Designing a minibinder against a Eubacteriales ABC transporter ATP-binding protein

The target was an ABC transporter ATP-binding protein from Eubacteriales.

Target sequence: MGRARHIGLFSVPSGKDKKIADEAIDEVGISSIRDKLCNHLSGGQLQLVFIARALASEPKVLVLDEPESHLDFRNQFMILNLIRRLVKERCLACIINTHYPEHALRLSDTTLLLGKKSYLFGRTREIITEKRIEEYFGISAKILPVPYKGEEIKAFVVLDTCVP

Starting binder sequence: PSEALRDRFVSILSSATDLSEQEAEELADEILDGVADRLRERGVDPDVAADVLALFVRQVEEMLEALDAGEPPGVRLIHLVR

The predicted pose of the binder on its target:
Amino acid sequence: MGRARHIGLFSVPSGKDKKIADEAIDEVGISSIRDKLCNHLSGGQLQLVFIARALASEPKVLVLDEPESHLDFRNQFMILNLIRRLVKERCLACIINTHYPEHALRLSDTTLLLGKKSYLFGRTREIITEKRIEEYFGISAKILPVPYKGEEIKAFVVLDTCVP
Amino acid sequence: PSEALRDRFVSILSSATDLSEQEAEELADEILDGVADRLRERGVDPDVAADVLALFVRQVEEMLEALDAGEPPGVRLIHLVR
Repeated sequence: MGRARHIGLFSVPSGKDKKIADEAIDEVGISSIRDKLCNHLSGGQLQLVFIARALASEPKVLVLDEPESHLDFRNQFMILNLIRRLVKERCLACIINTHYPEHALRLSDTTLLLGKKSYLFGRTREIITEKRIEEYFGISAKILPVPYKGEEIKAFVVLDTCVP
Repeated sequence: PSEALRDRFVSILSSATDLSEQEAEELADEILDGVADRLRERGVDPDVAADVLALFVRQVEEMLEALDAGEPPGVRLIHLVR
């Protein structure tokens, strides 16, 4: 699929071989689809395959373009959790493009919030606020703390649309 | 993207990796053109797009420097809205 080669799957390489590619496939948890023909995979499965292939080169920096898009709800969060784990375990840097403020709140420490005529850059918790969500996304929302397994998760609740 | 920004990015990639100068040039072009096209597709004003491209290059540089120093580079997010 020609559009699967957008900027989001670029990597800054470190140079490695196919044995590492097989290990990346196993680590991403897609071993069961390794033997399938690529034209039989869903868009979400294709995204996981592209991430695994990018990891095979053992990159220093991984750039992902909407890695969670077009996935069902469960798979969206599986991808976010995978990225968080891989960054920690492989000491690799990750730059991610997403349209989902909740995913930014869960995944990143630093955010560039980009509009057509302005941008803000800084710490995610300082950048992603209810007022800025209205300004940049045209959505009225609440960001609420939810305790979970000894941590605090920021829940994102969409209330209505609004004019930015 | 400006030619100066491309040359800077090539220098960053060449110094931080084992890529040849030609390989670094090809990768830098691919990445910067891809990001610039994405910003244009979303209707981002040219002045904002120029700032974002420069910031993107700076983030890559800082992350590569952190990795070289043995420091955690973190997860950094570019949130492209529309």

All structures and outcomes described here are computed predictions, and none has been checked by experiment.

1. The first variant combined two loop changes, D45E and R82N, and was predicted to strengthen binding. Glu45 kept the backbone hydrogen bond to target Lys116 and also lay against target Lys117, a plausible partner for a longer acidic side chain. At the binder's C-terminus, Arg82 had grazed target His99 and Tyr136, whereas Asn82 grazed only His99. Neither change could be credited alone, and both went into the running best.

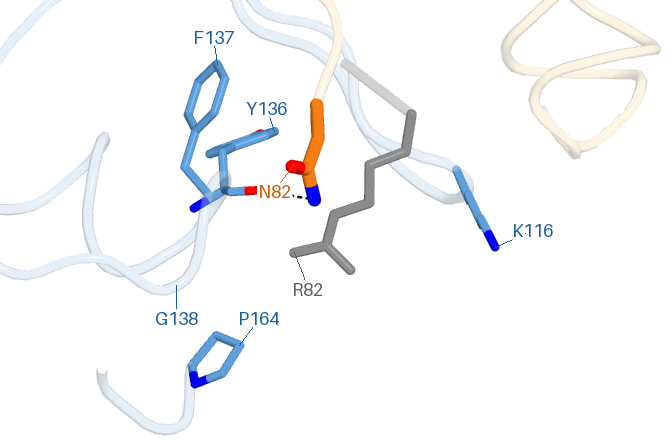
R82N, with the old side chain in gray, the new one in orange, and target residues including Lys116, Tyr136 and Phe137 in blue. Here and below, any dashes link polar atoms that lie close in one sampled model; the discussion ignores those that don't recur across predictions.

2. L55I, in the third helix, left predicted binding essentially unchanged. Leu55 had rested on target Tyr119 and Phe121, and isoleucine kept both while also reaching target Leu112. This aromatic patch seemed to accept either aliphatic shape, and the added contact brought no clear benefit. The running best kept its leucine.

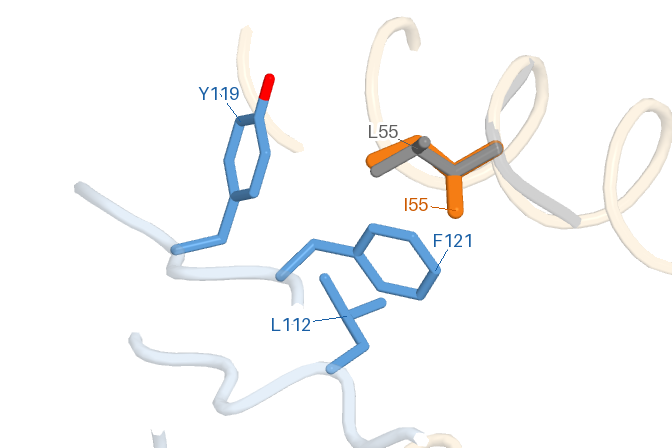
L55I beside target Leu112, Tyr119 and Phe121.

3. With R76W, in the binder's strand, the variant was expected to be a much weaker binder. The backbone hydrogen bonds to target Cys94 and Ile96 survived, and the indole added contacts with target Ile95, Thr110, Leu112 and Phe121. In the binder's third helix, however, Gln59 lost target Phe121 and Met63 lost target Cys94. The bulky ring may have competed for surface that the helix already used. The change was dropped.

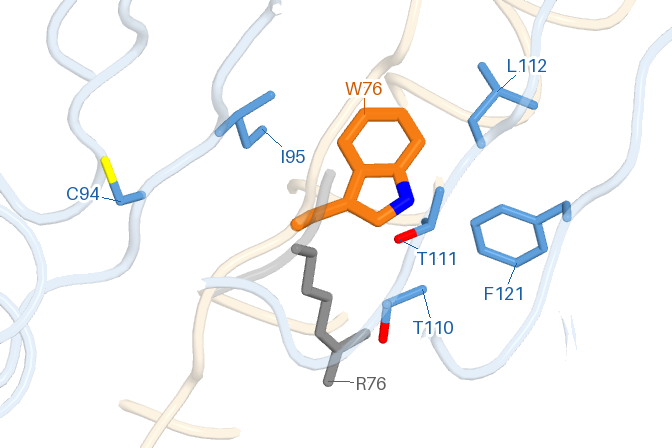
R76W among target Cys94, Ile95, Thr110, Leu112 and Phe121.

4. Pairing D18E in a loop with L80Q in the strand made no appreciable difference by the score. Asp18 had skimmed target Ser14, and Glu18 found no lasting partner. Where Leu80 had made only glancing contacts, Gln80 settled against target Asn97 and His99 and formed a backbone hydrogen bond with target Thr98. Binder Ile78 also gained a backbone bond to Thr98 but lost target Ile95, so gains and losses may have cancelled. Neither change was kept.

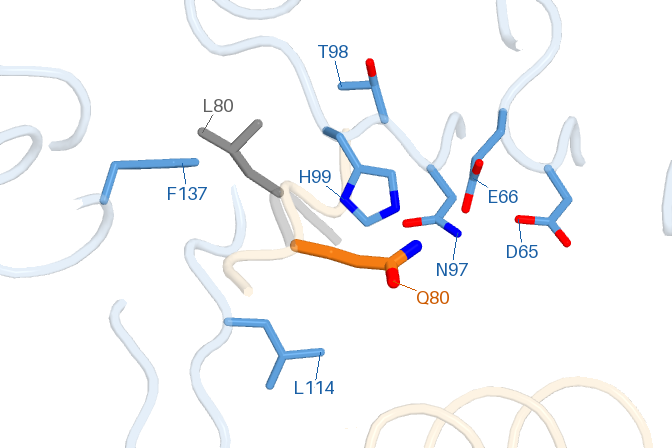
L80Q with nearby target residues, including Asn97, Thr98 and His99.

5. The loop change L19I was predicted neither to strengthen nor to weaken binding. Leu19 had leaned on target Pro13, while isoleucine made no persistent contact with the target. That small hydrophobic contact therefore probably contributed little. The running best stayed as it was.

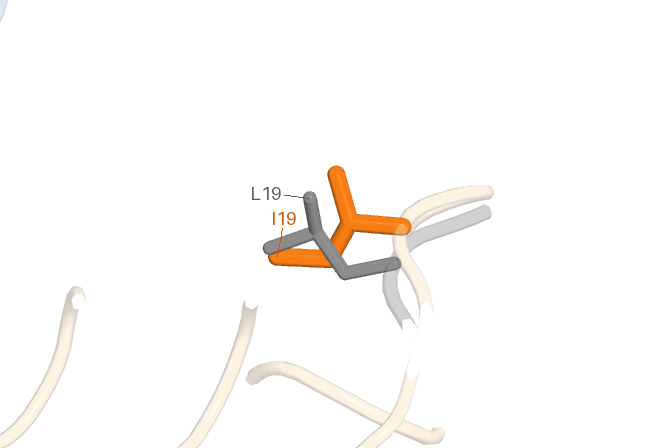
L19I, with the old binder superimposed on the new pose and no target residue near enough to be drawn.

6. A variant carrying V44L in a loop and H79N in the strand was far inferior by the score. Val44 had sat against target Leu114, whereas Leu44 only brushed target Gly115 and Lys116. Asn79 contacted target Asn97 and Leu114 more firmly than His79 had. Losing the valine's fit could have been costly, as could placing a polar amide near the target's leucines, but the pair did not separate these possibilities. Both changes were discarded.

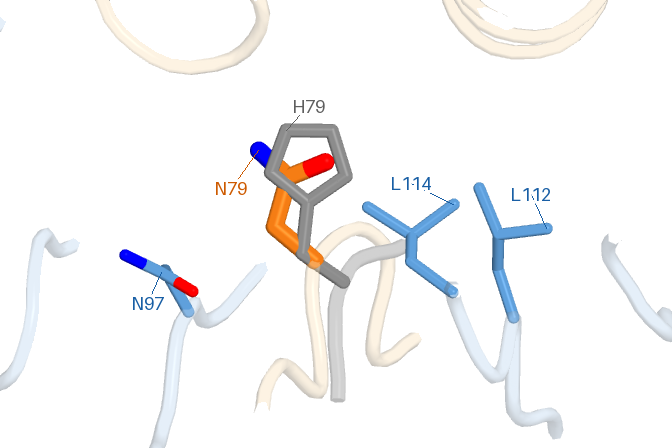
H79N next to target Asn97, Leu112 and Leu114.

7. R42L in the second helix and V48Y in the third were together predicted to weaken binding greatly. Arg42 had formed a salt bridge with target Glu66 and a hydrogen bond with target His99, while Val48 had fitted against target Lys117 and Ser118. The variant could not be placed reliably on the target, so there were no new contacts to interpret. Crowding by the large tyrosine was one possible cause, but neither change could be singled out, and neither was retained.

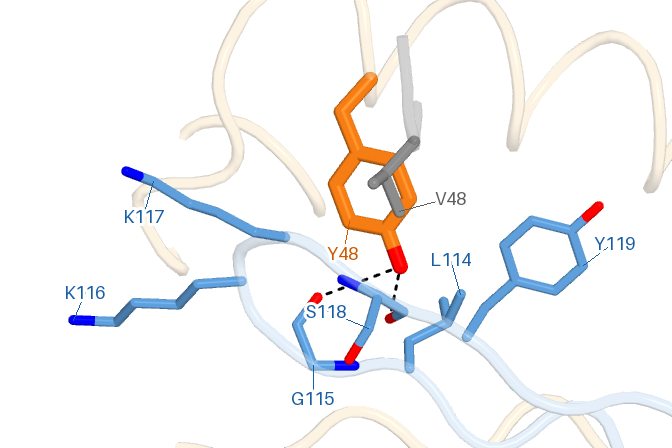
V48Y and the target segment from Leu114 to Tyr119.

8. H79L, alone in the strand, was expected to give a stronger binder. In the running best, His79 had been only loosely in touch with the target. Leucine nestled among target Thr98, His99, Tyr100, Pro101, Leu113, Ile128 and Phe137, and its backbone hydrogen-bonded to target Leu112 and Leu114. This largely nonpolar pocket probably suited an aliphatic side chain better than a polar imidazole. Although binder Val75 lost a hydrogen bond to target Asp109 and binder Ile78 lost target Ile95, the variant became the running best.

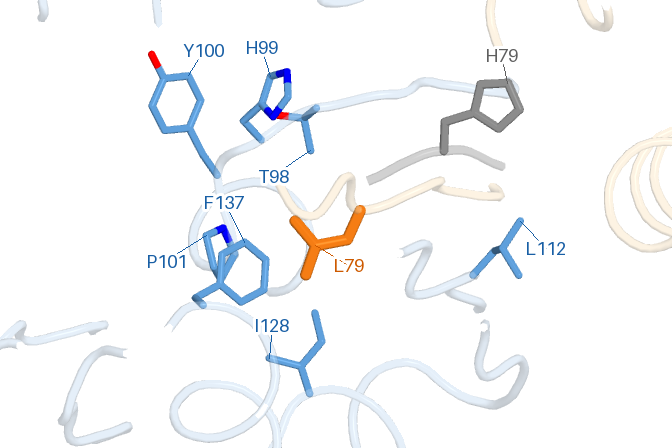
H79L, with the old binder superimposed on the new pose, amid target residues including Tyr100, Pro101, Ile128 and Phe137.

9. At the neighboring strand position, I78L was inferior by the score. Both residues made backbone hydrogen bonds with target Ile96 and Thr98, but isoleucine had touched target Asn97, Leu112 and Leu114, and leucine kept only Leu112. Binder Leu80 also lost its packing against target Thr98. The beta-branched isoleucine probably fitted this surface better, and such residues generally favor strands. Ile78 stayed.

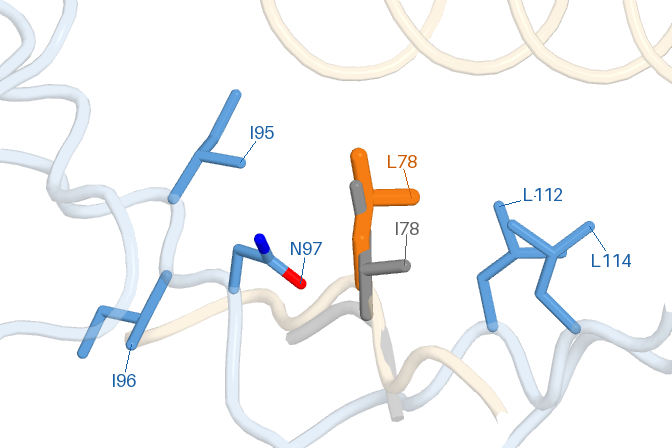
I78L alongside target Ile96, Asn97, Leu112 and Leu114.

10. Two changes in the third helix, F56I and L64D, were predicted to weaken binding sharply. Phe56 had covered target Val63 and Ile95, and the smaller isoleucine scarcely reached Ile95. Leu64 had lain against target Lys60 and Val61, which aspartate exchanged for a salt bridge to the lysine. The new ion pair apparently could not make up for reduced hydrophobic packing, although each change's share was unknown. The pair was rejected.

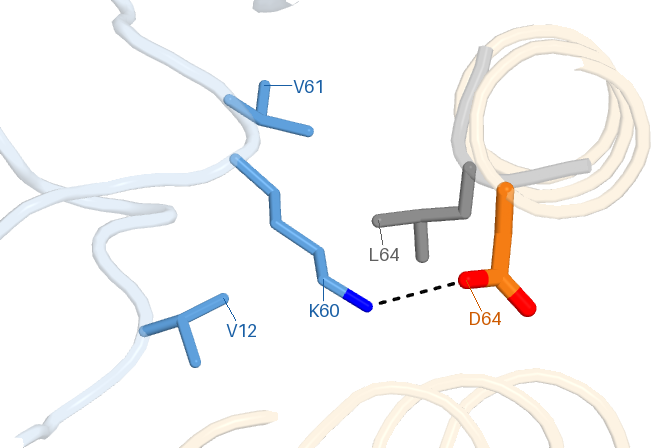
L64D near target Val12, Lys60 and Val61.

11. L27Y, in the second helix, came out level with the running best by the score. Leucine had made fleeting contact with target Arg3, and tyrosine did no more with target Gly8. Elsewhere, binder Val81 picked up target Leu113. Position 27 seemed too peripheral for a larger ring to matter, and the change was not carried forward.

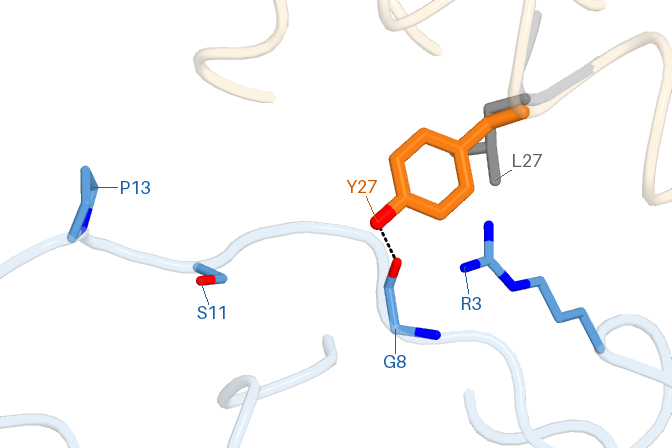
L27Y with target Arg3, Gly8, Ser11 and Pro13.

12. Combining E45K in a loop with V60E in the third helix gave what was expected to be a far weaker binder. Lys45 kept the contacts with target Lys116 and Lys117, but brought a positive charge next to them. Glu60 pressed a carboxylate against the nonpolar target Ile95, which valine had only grazed. Binder Ala16 also lost its backbone hydrogen bond to target Lys60. Charge repulsion, charge burial or both could have been responsible, and the running best was unchanged.

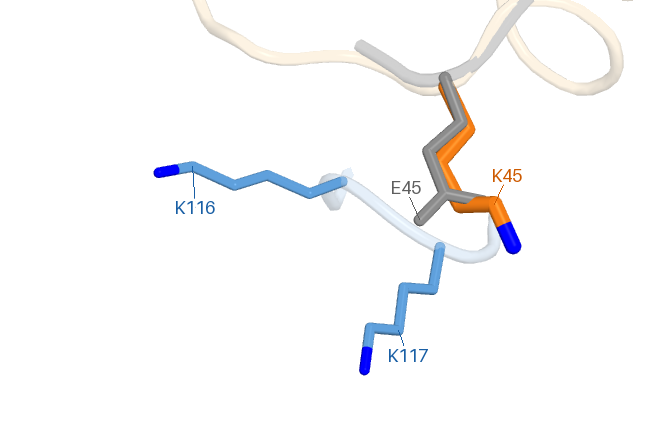
E45K beside target Lys116 and Lys117.

13. The loop change V44Y, made with the strand change L79G, was predicted to weaken binding. Tyr44 held on to target Leu114 and extended to target Gly115 and Lys116. Gly79 made backbone hydrogen bonds with target Thr98 and Leu112, but lost the one to Leu114 along with all of the leucine's packing. Emptying that pocket seemed the likelier cause, though the tyrosine was not tested alone. Neither change was adopted.

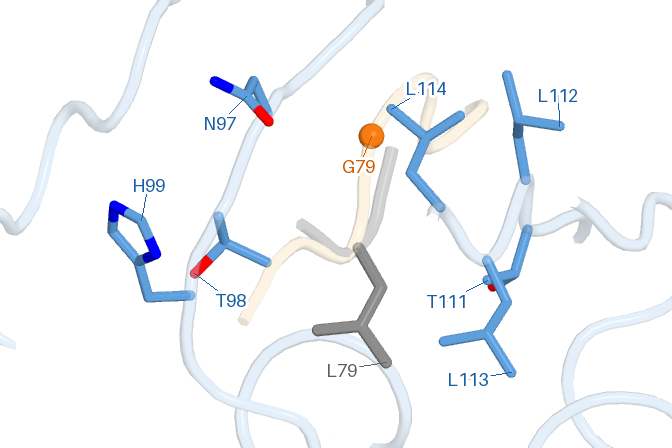
L79G with target Asn97 to His99 and Thr111 to Leu114.

14. R42I in the second helix, together with L55I in the third, was superior by the score. Ile42 gave up the salt bridge to target Glu66 and the hydrogen bond to target His99, and merely brushed target Lys116. Ile55 contacted target Tyr119 as well as Phe121, where the running best's leucine had contacted only Phe121, and binder Val81 gained target Leu113. L55I had been neutral in an earlier background, which hinted at a role for R42I or the combination, but the contacts did not clearly explain the gain. Both changes entered the running best.

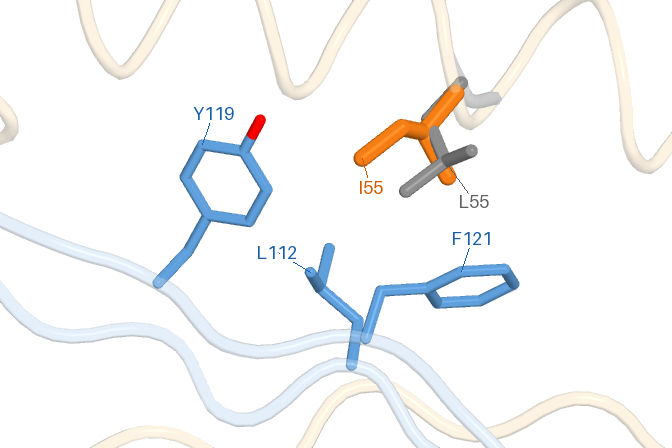
L55I shown against target Leu112, Tyr119 and Phe121.

15. For L64Y, in the third helix, the prediction was much weaker binding. Tyrosine kept the contact with target Val61 but lost target Lys60, and the binder shifted on the target. Binder Ala16 lost its hydrogen bond to that lysine, while binder Ile31 and Arg38 no longer packed against target Phe10 and Asp65, respectively. Taken with the earlier aspartate variant, this suggested a site suited to a medium-sized nonpolar side chain. Leu64 was retained.

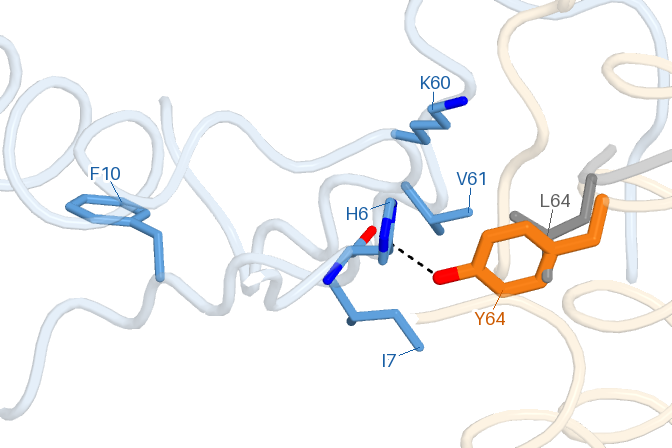
L64Y near target Ile7, Phe10, Lys60 and Val61.

16. The variant with L27I in the second helix and V44E in the following loop was far inferior by the score. Leu27 had only skimmed target Ser11, whereas Val44 had rested on target Leu114. No dependable arrangement of the complex emerged, so any explanation was tentative. Since position 27 had tolerated tyrosine, suspicion fell more on the charge introduced at a hydrophobic contact. Both changes were set aside.

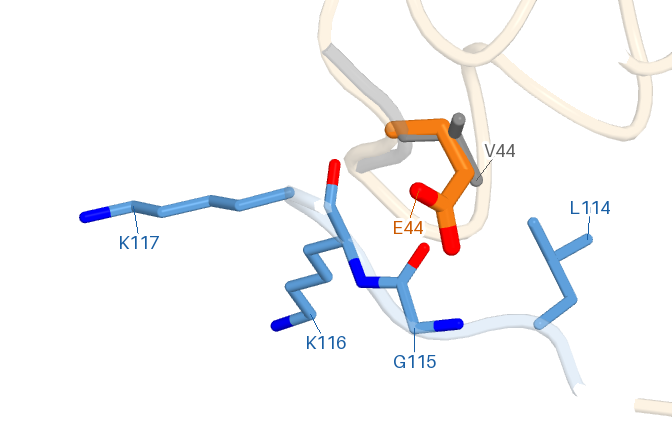
V44E, with the variant superimposed on the earlier design's pose, beside target Leu114 to Lys117.

17. Two loop changes, D18H and G74N, were expected to make a weaker binder. His18 settled against target Val12, where Asp18 had just grazed target Gly15. Gly74, immediately before the strand, had made a backbone hydrogen bond with target Cys94; asparagine lost it and only lightly touched target Ala93, Cys94 and Asp109. The binder also moved, and its Leu67 came away from target Cys91. Glycine's flexibility may have eased entry into the strand, though the two changes were not separated. Neither was kept.

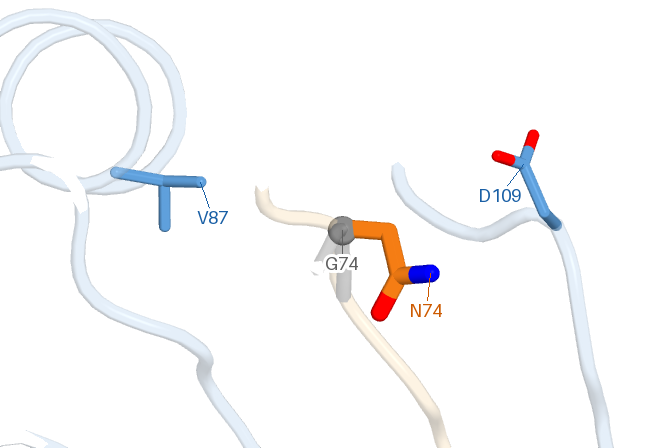
G74N with target Val87 and Asp109.

The best design overall was variant 14, which carried R42I, D45E, L55I, H79L and R82N. It was far superior to the starting design by the score, and its interface was predicted with confidence.

Final binder sequence: PSEALRDRFVSILSSATDLSEQEAEELADEILDGVADRLREIGVEPDVAADVLAIFVRQVEEMLEALDAGEPPGVRLILLVN

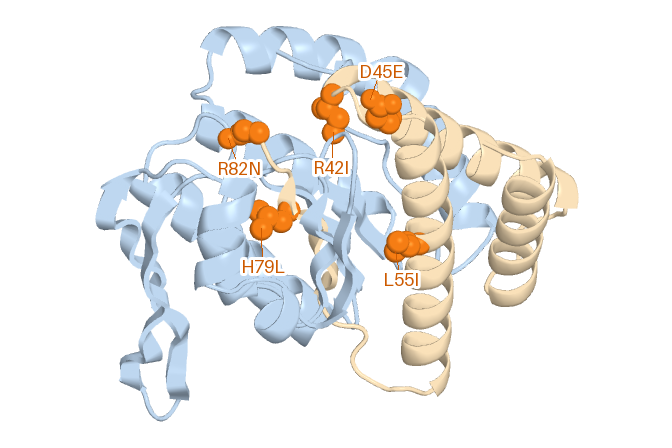
The whole final complex, with the target in pale blue, the binder in pale orange and the side chains that differ from the start as orange spheres.

The predictions favored a binder whose strand, from Val75 to Leu80, paired by backbone hydrogen bonds with target Cys94 to Thr98 on one side and target Thr110 to Leu114 on the other, with binder Gly74 and Val81 extending the pairing. Its side chains were mostly aliphatic. The clearest preferences were leucine at binder position 79, filling the pocket lined by target Tyr100, Pro101, Ile128 and Phe137, isoleucine over leucine at 78, and arginine over tryptophan at 76.

Beside the strand, the favored designs kept a hydrophobic face on the third helix: aromatic Phe56 on target Val63 and Ile95, Leu64 on target Lys60 and Val61, and an aliphatic residue at 55 on target Tyr119 and Phe121. They also kept compact valines at binder positions 44, 48 and 60, an acidic residue at 45 near the target's lysines, and glycine at 74, although the evidence for these and for Phe56 came from paired changes. Binder Arg38 retained its salt bridges to target Asp65 and Glu66, while the one from binder Arg42 was dispensable.

The predictions argued against large aromatic rings at binder positions 64 and 76 and, less directly, against acidic residues at 44, 60 and 64 or a polar or absent side chain at 79. Changes at peripheral positions 18, 19 and 27 showed no benefit, and extra contacts were not in themselves a sign of stronger predicted binding.